# Reading a nanobody interface with the transposase ISAmi1

The target is the IS5 family transposase ISAmi1 from Actinomycetes, possibly a single domain of it: MVFMRLRLAHSTSADLRAWTGFSGPQLQHLVRQLWELAPDTGRGRPWALPFADRVLLVVLAYRTNLTMQQLGSLFDVSHAAAHRVICRLAAPLAELLGPPPTDRRELWVVDGTLIPVHDQQRTAKSKNYRRSVNVQIVCRTRDRRVVAVGDAWPGNRNDVVVFRETLQKRLPDHPRLSGDGGYRGSDRIRTPQRGPDGRIIKDRKYRRFRKRRAVAEHTIARLKDHQILRQCRRRGEAVNHAVAGVAALHNLKLDIR

The starting binder is a nanobody: EVQLVESGGGVVQPGGSLRLSCAASGFTLEDYFMYWYRQAAGIERELIAAIGFGDKTKYVDSVKGRFTISRDNSENTMYLQMNSLRAEDTGLYYCARHGLFSALRKGNPDDIWGQGTLVTVSS

Folding the sequences together gives this model.
């Protein structure tokens, strides 16, 4: 079977990059991948937007964190229609992250990040009603690829607990994992060595650790260029979809130069 | 010079069938997402079917199971086979090619529309 190359007509790659942070080829590749995964439209009104514009809407929602009303105005659709587009595509986008690779000779780093969310479950009234979730991110050190993300867990839990509860069983057994001291007690994650006084031994191994940790820190910073991860308006499973979706978008930029 | 031309519209009885054609010129149809729209009197134009990568198709619920979009790459032509037609399927049917992110660019020169072909379902 001849593999058909789907091309999208476009008039400016610079406009696409200015709006999304992605090149035309990167967005075209994303559209192709999502076309294969996305379900048919559900019940109700006919499609408000062509498929590529639906993908753009989700990318912009994650990148800019615009409200549904703002997105609806931008795309000339109702806010309910904008919301339905995101609901339909969030899970397929998250699925593009894929399963963790199984290469035994890889060095991975793990770090947690806090993502502020709105939590309606709190009973106490507080000006600081924003809550956070702890999400564990695993990066491959050689190419900065995100290889796995954990499900959101309460933000007041230690990194080692969140890793064990949300991610450890989903990872292959063999890749080496490196993490900061918040992962002490894990049999999967190497942490910096400490001397008899409890202080970190700052030797050559520690300097290599710091370089690996910088990879995780830089990767998390790039994920947080997507404003939805600085203040997540989504709830429940949709938070997990947003994190995995942004991780998939990050990997897309690495794969398509 | 880039054009889409629809044909195959007509008058049919409820429960009948029609096959619409969309002939493309000036570009290779199989390289693009292609779309069918319809517009009933007094209603905005609605997107009803799409065909894309690998000839994978998608439909709105109101036509799913009754309509089939397809294309013949050797003829550079897209089709809409409409079965089990109902009175509410009456309207002007358009084929379209959209440029990337056409919703943000009014008057996008990469958007191509046909002239429309009229389908009337009456008893």
């Amino acid at each position: 079977m001849v593999f058909m190359r789907l091309r999208l007509a476009h008039s400016t790659s610079a406009d696409l990059r200015a709006w999304t942070g992605f090149s035309g080829p990167q967005l075209q590749h994303l559209v192709r991948q999502l076309w294969e995964l996305a379900p048919d439209t559900g019940r109700g009104r006919p499609w408000a937007l062509p498929f590529a514009d639906r993908v753009l809407l989700v990318v912009l929602a994650y990148r800019t964190n615009l409200t549904m009303q703002q997105l609806g105005s931008l795309f000339d659709v109702s806010h309910a229609a904008a919301h339905r587009v995101i609901c339909r595509l969030a899970a397929p986008l998250a699925e593009l992250l894929g399963p963790p690779p199984t290469d035994r000779r890889e060095l991975w780093v793990v770090d947690g990040t806090l993502i502020p969310v709105h939590d309606q479950q709190r009973t106490a009234k507080s000006k600081n009603y924003r809550r956070s979730v702890n999400v564990q991110i695993v990066c491959r050190t050689r190419d900065r690829r995100v290889v796995a993300v954990g499900d959101a867990w309460p933000g007041n839990r230690n990194d080692v607990v969140v890793f064990r509860e949300t991610l450890q069983k989903r990872l292959p057994d063999h890749p080496r994992l490196s993490g900061d001291g918040g992962y002490r007690g894990s049999d999967r994650i190497r942490t910096p060595q400490r001397g008899p006084d409890g202080r970190i031994i700052k030797d050559r191994k520690y300097r290599r650790f710091r370089k690996r940790r910088a990879v995780a820190e830089h990767t998390i910073a790039r994920l947080k260029d997507h404003q939805i991860l600085r203040q997540c308006r989504r709830r429940g499973e949709a938070v997990n979809h947003a994190v995995a979706g942004v991780a998939a978008l990050h990997n897309l930029k690495l794969d398509i130069r | 010079e880039v054009q889409l031309v629809e044909s195959g519209g007509g008058v049919v009885q409820p429960g009948g069938s029609l096959r619409l054609s969309c002939a493309a010129s000036g570009f290779t149809l199989e390289d693009y997402f292609m779309y069918w729209y319809r517009q009933a009197a007094g209603i905005e134009r609605e997107l009803i079917a799409a065909i894309g990568f690998g000839d994978k198709t998608k439909y709105v619920d109101s036509v799913k199971g009754r309509f089939t979009i397809s294309r013949d790459n050797s003829e550079n032509t897209m089709y809409l086979q409409m079965n089990s037609l109902r009175a509410e399927d009456t309207g002007l049917y358009y084929c379209a090619r959209h440029g990337l992110f056409s919703a943000l660019r009014k008057g996008n020169p990469d958007d191509i529309w046909g002239q429309g072909t009229l389908v009337t379902v009456s008893s």

Numbering runs sequentially along each chain and follows no antibody scheme. In the starting model, the binder's CDR2 and nearby framework lie against target W35, W47 and the loop between them, while CDR1 reaches target P50 and F51. CDR3 meets target D53 and a nonpolar surface that includes L16, L56, L74 and F75.

None of these binders has been made or tested, and all structures and binding effects are predictions. Each candidate is compared with the parent sequence, meaning the best design so far.

## CDR3 and the surface around target D53

The A103S/L104I candidate shows improved predicted binding. In CDR3, A103 already packs against target D53 and hydrogen-bonds to it through the backbone. Serine keeps both interactions and adds a hydrogen bond from its hydroxyl, a good partner for a carboxylate. Next door, isoleucine retains leucine's contacts with target L74 and F75 but gives up L56, and binder F101 loses touch with target A52. The added hydrogen bond may explain the gain, although the two mutations cannot be separated. Both enter the parent sequence.

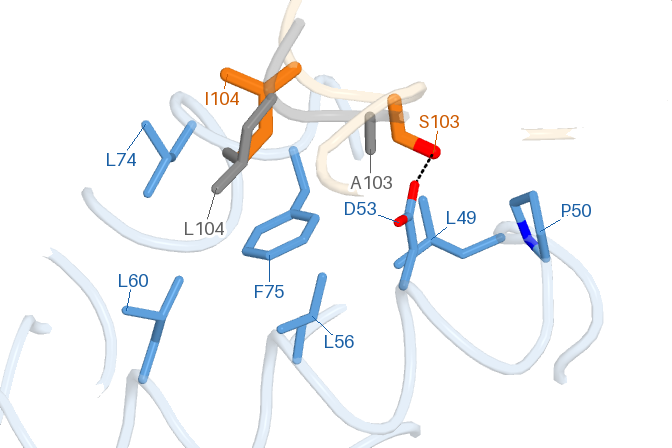
A103S/L104I near target D53, L56, L74 and F75, with old side chains in gray, new ones in orange and target residues in blue. The close-ups each come from a single predicted structure, whose polar contacts are dashed; the text goes by what most predictions agree on, which may be fewer bonds.

Predicted affinity after L100→N stands far below that of the parent sequence. This CDR3 leucine only grazes target L16 and D53, yet with asparagine the binder cannot be placed reliably. A polar amide is probably costly to bury in such leucine-rich surroundings. L100 stays.

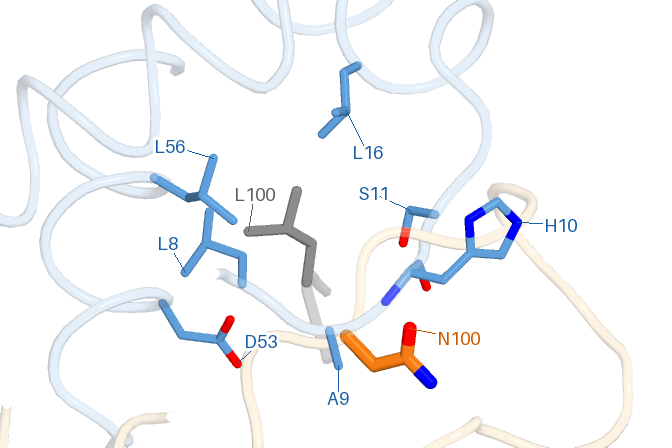
L100→N laid onto the parent's pose, near target L8, L16, D53 and L56.

R97→W seems to hurt modelled binding. Binder R97, at the base of CDR3, has no persistent contact with the target, and the tryptophan candidate has no dependable pose. The contacts do not explain the loss, though a bulky ring might disturb how the loop sits. The parent keeps arginine.

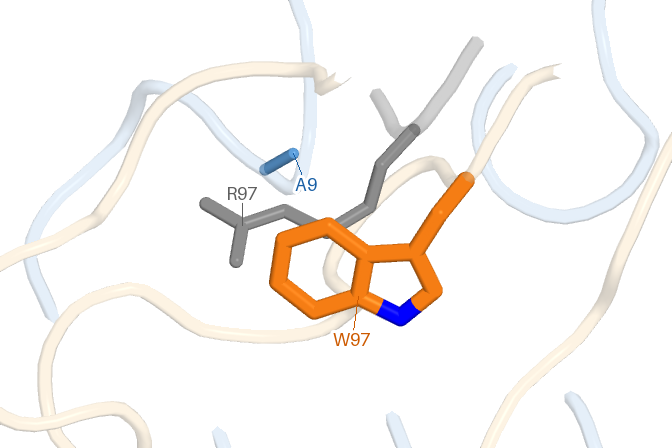
R97→W, with target A9 nearby.

## The edges of the site: target E36 and A9

The D31L/K56T candidate shows greatly reduced predicted binding. In the parent, CDR1 residue D31 has no stable target partner, while CDR2 residue K56 lies against target W35 and forms a salt bridge with E36. The candidate's placement is uncertain, but threonine lacks both the reach and the charge for that role. Leucine at 31 may carry its own cost, and neither mutation is kept.

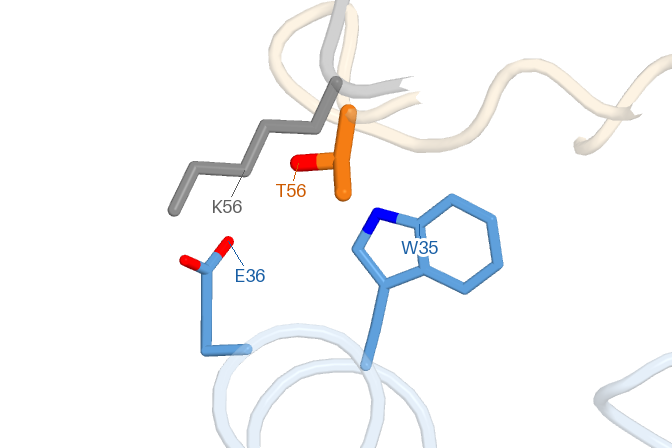
K56→T laid onto the parent's pose, beside target W35 and E36.

Computed affinity after D110→N falls far below the parent's. This CDR3 aspartate touches target A9 in the starting model but holds no consistent contact in the present parent. Asparagine preserves its size and removes its charge, and no convincing complex results. Perhaps the charge helps organize CDR3, since direct contacts offer no explanation. D110 is retained.

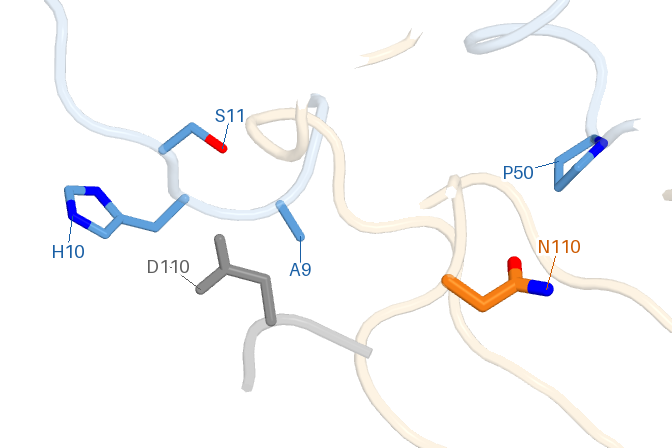
D110→N laid onto the parent's pose, near target A9, H10, S11 and P50.

## The middle and base of CDR3

S103→G seems to hurt predicted binding severely. Binder S103 rests against target D53 and hydrogen-bonds to it through both backbone and side chain, whereas the glycine candidate has no well-defined pose. Glycine removes the hydroxyl and makes the backbone more flexible, and either change could loosen the hold on D53. Serine stays.

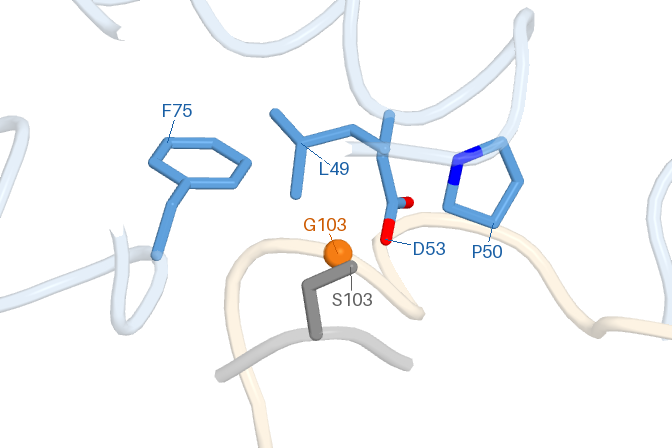
S103→G laid onto the parent's pose, near target P50, D53 and F75.

The R97→H candidate shows reduced binding in the prediction. Binder R97 again has no lasting target contact to lose, and the new complex is uncertain. Histidine is shorter and mostly neutral. Since tryptophan also fares worse, arginine's charge or flexible length may matter within the nanobody itself. The parent is unchanged.

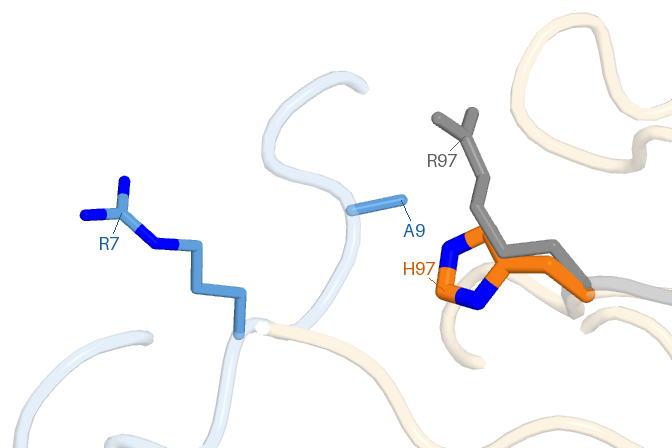
R97→H near target R7 and A9.

## CDR2 and the loop around target D40

Expected affinity after K58→F stands far below that of the parent sequence. Binder K58 uses its whole side chain: the hydrocarbon stem lies against target W35 and W47, while the charged tip hydrogen-bonds to the A38 backbone and pairs with D40. Phenylalanine could offer packing but neither polar interaction, which may be why no reliable pose emerges. Lysine stays.

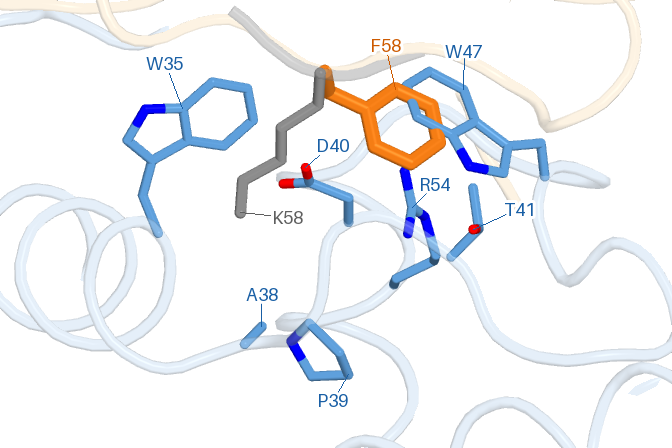
K58→F laid onto the parent's pose, among target W35, A38, D40 and W47.

T57→A seems to help modelled binding. At this CDR2 position, threonine and alanine alike only brush target D40, so the contacts do not account for the gain. A smaller, unbranched residue might let the segment carrying binder K56 and K58 settle more comfortably. A57 joins S103 and I104 in the parent sequence.

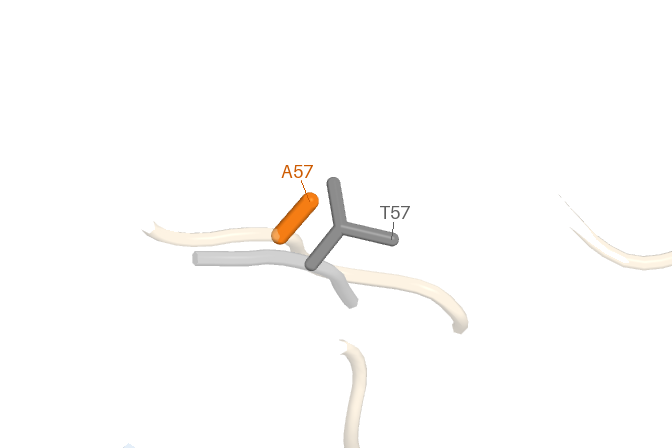
T57→A, with no target residue close enough to be drawn.

## The three CDRs, from target W35 to A9

The F33M/D110N candidate shows sharply reduced predicted binding. In this parent, CDR1 residue F33 sits against target V31 and W35, and binder D110 touches target A9 again. The candidate gives no trustworthy contacts to compare. Because D110→N alone is very damaging in the earlier parent, the result says little about methionine at 33. Both mutations are dropped.

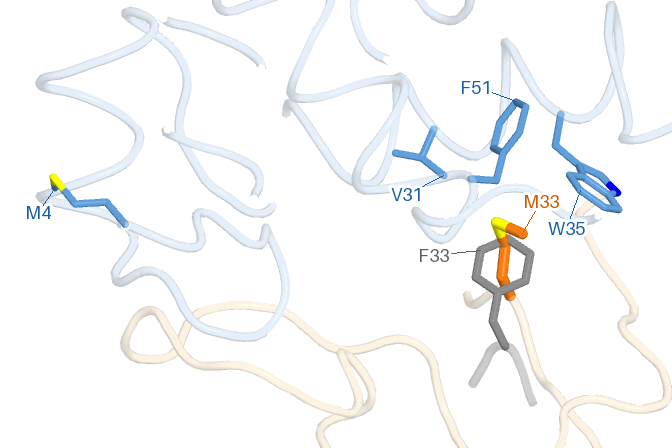
F33→M near target M4, V31, W35 and F51.

Modelled affinity after L100→P lies far below the parent's. Binder L100 makes only glancing contact with target L8, L16, A52 and D53, and the proline candidate cannot be positioned with confidence. Proline restricts the backbone and removes its amide hydrogen. Together with the asparagine result, this suggests that CDR3 needs a larger nonpolar side chain here, and leucine is kept.

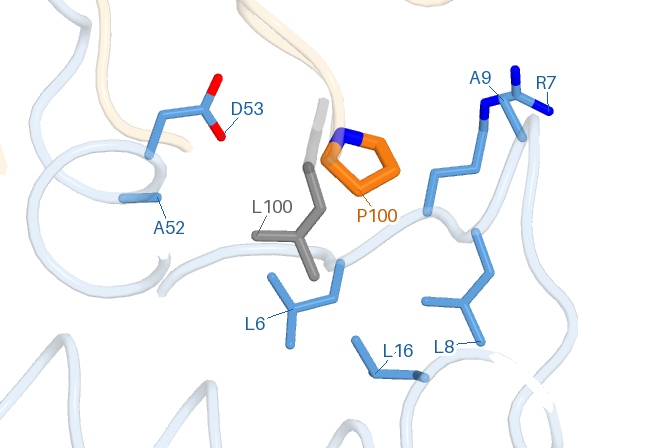
L100→P laid onto the parent's pose, near target L8, L16, A52 and D53.

A50M/K56V seems to hurt computed binding badly. In the parent's CDR2, the small A50 fits against target W47, while K56 lies along target W35 and hydrogen-bonds to the E36 backbone. The candidate has no clear binding mode. Methionine may crowd W47, and valine cannot supply lysine's hydrogen bond, but neither this candidate nor D31L/K56T isolates position 56. The parent stands.

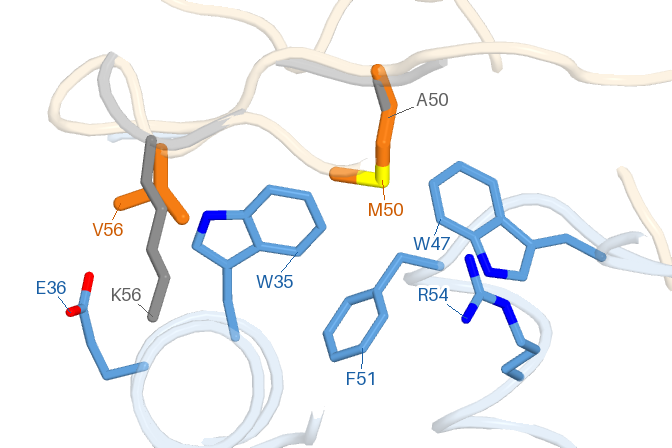
A50M/K56V laid onto the parent's pose, near target W35, E36 and W47.

The F53L/P109Y candidate shows much weaker predicted binding. CDR2 residue F53 contacts target F3, R32 and W35, while CDR3 residue P109 just reaches target A9. Leucine gives up a flat ring suited to aromatic and arginine neighbors, and tyrosine trades proline's rigidity for bulk. Either could explain the uncertain pose that results, and neither is carried forward.

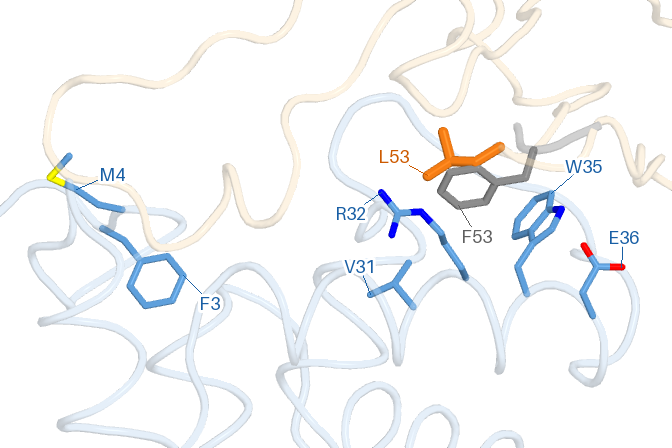
F53→L near target F3, R32 and W35.

Predicted affinity after R105L/D110N stands far below that of the parent sequence. In CDR3, R105 skims target H10 and D110 rests on target A9. With both charges removed, the binder has no settled placement. D110→N could account for the loss by itself, leaving the effect of leucine at 105 unresolved. Both parent residues stay.

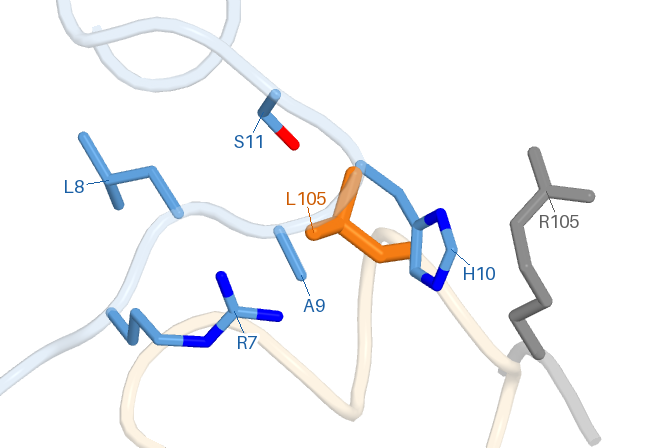
R105→L laid onto the parent's pose, near target A9, H10 and S11.

F33→I seems to help predicted binding. In CDR1, phenylalanine contacts target V31 and W35, whereas isoleucine contacts W35 and F51. CDR3 changes too: binder L100 gains target L56, and binder F101 gains target T20 and L60, while S103 stops packing against target D53 but keeps its hydrogen bonds. A more compact hydrophobic residue may let the nanobody seat CDR3 better. Methionine, tried only alongside D110→N, does not test that idea. I33 is kept.

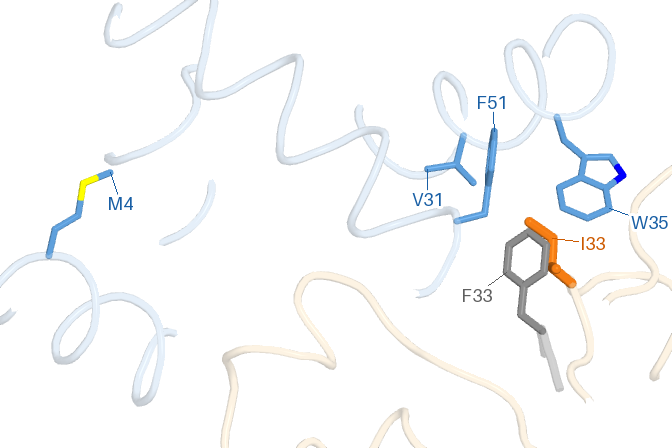
F33→I near target V31, W35 and F51.

## The interface as a whole

The best design in the series carries F33I/T57A/A103S/L104I. Its predicted binding is far better than that of the starting nanobody, and its interface is modelled with moderate confidence.

Its sequence is: EVQLVESGGGVVQPGGSLRLSCAASGFTLEDYIMYWYRQAAGIERELIAAIGFGDKAKYVDSVKGRFTISRDNSENTMYLQMNSLRAEDTGLYYCARHGLFSSIRKGNPDDIWGQGTLVTVSS

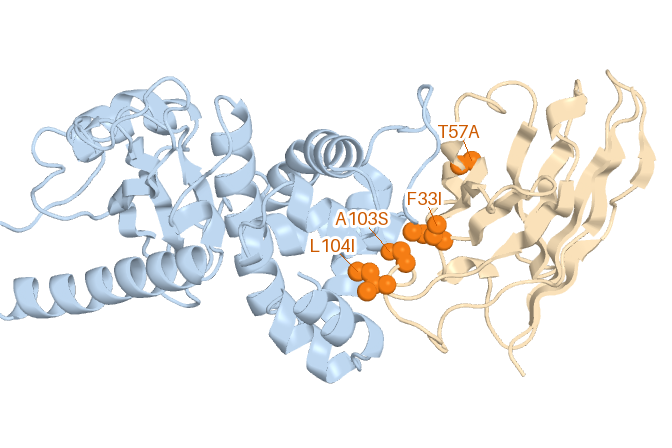
The final complex, with the target in pale blue, the binder in pale orange and side chains that differ from the start as orange spheres.

The predictions favor a CDR3 that surrounds target D53 with hydrogen bonds, from the backbone of binder residues 101 to 103 and the hydroxyl of S103. Hydrophobic side chains flank this polar center. Binder L100 meets target L27 and L56, binder F101 reaches target L16, T20, L56, L60 and F75, and binder I104 covers target L8, L74 and F75.

Around target W35, W47 and F51, the models favor a compact hydrophobic isoleucine at binder position 33 and a lysine at 58 that can both pack and hydrogen-bond, with alanine beside it at 57. Binder Y35 and H98 rest on target P50, and framework residues L47 and V60 on target W47. The binder's small A50, aromatic F53 and long, charged K56 are reasonable to keep, though the evidence comes only from paired mutations.

The predictions argue against asparagine or proline at binder position 100, glycine at 103 and phenylalanine at 58. They also favor keeping the charged binder residues R97 and D110, even though these make little direct contact with the target.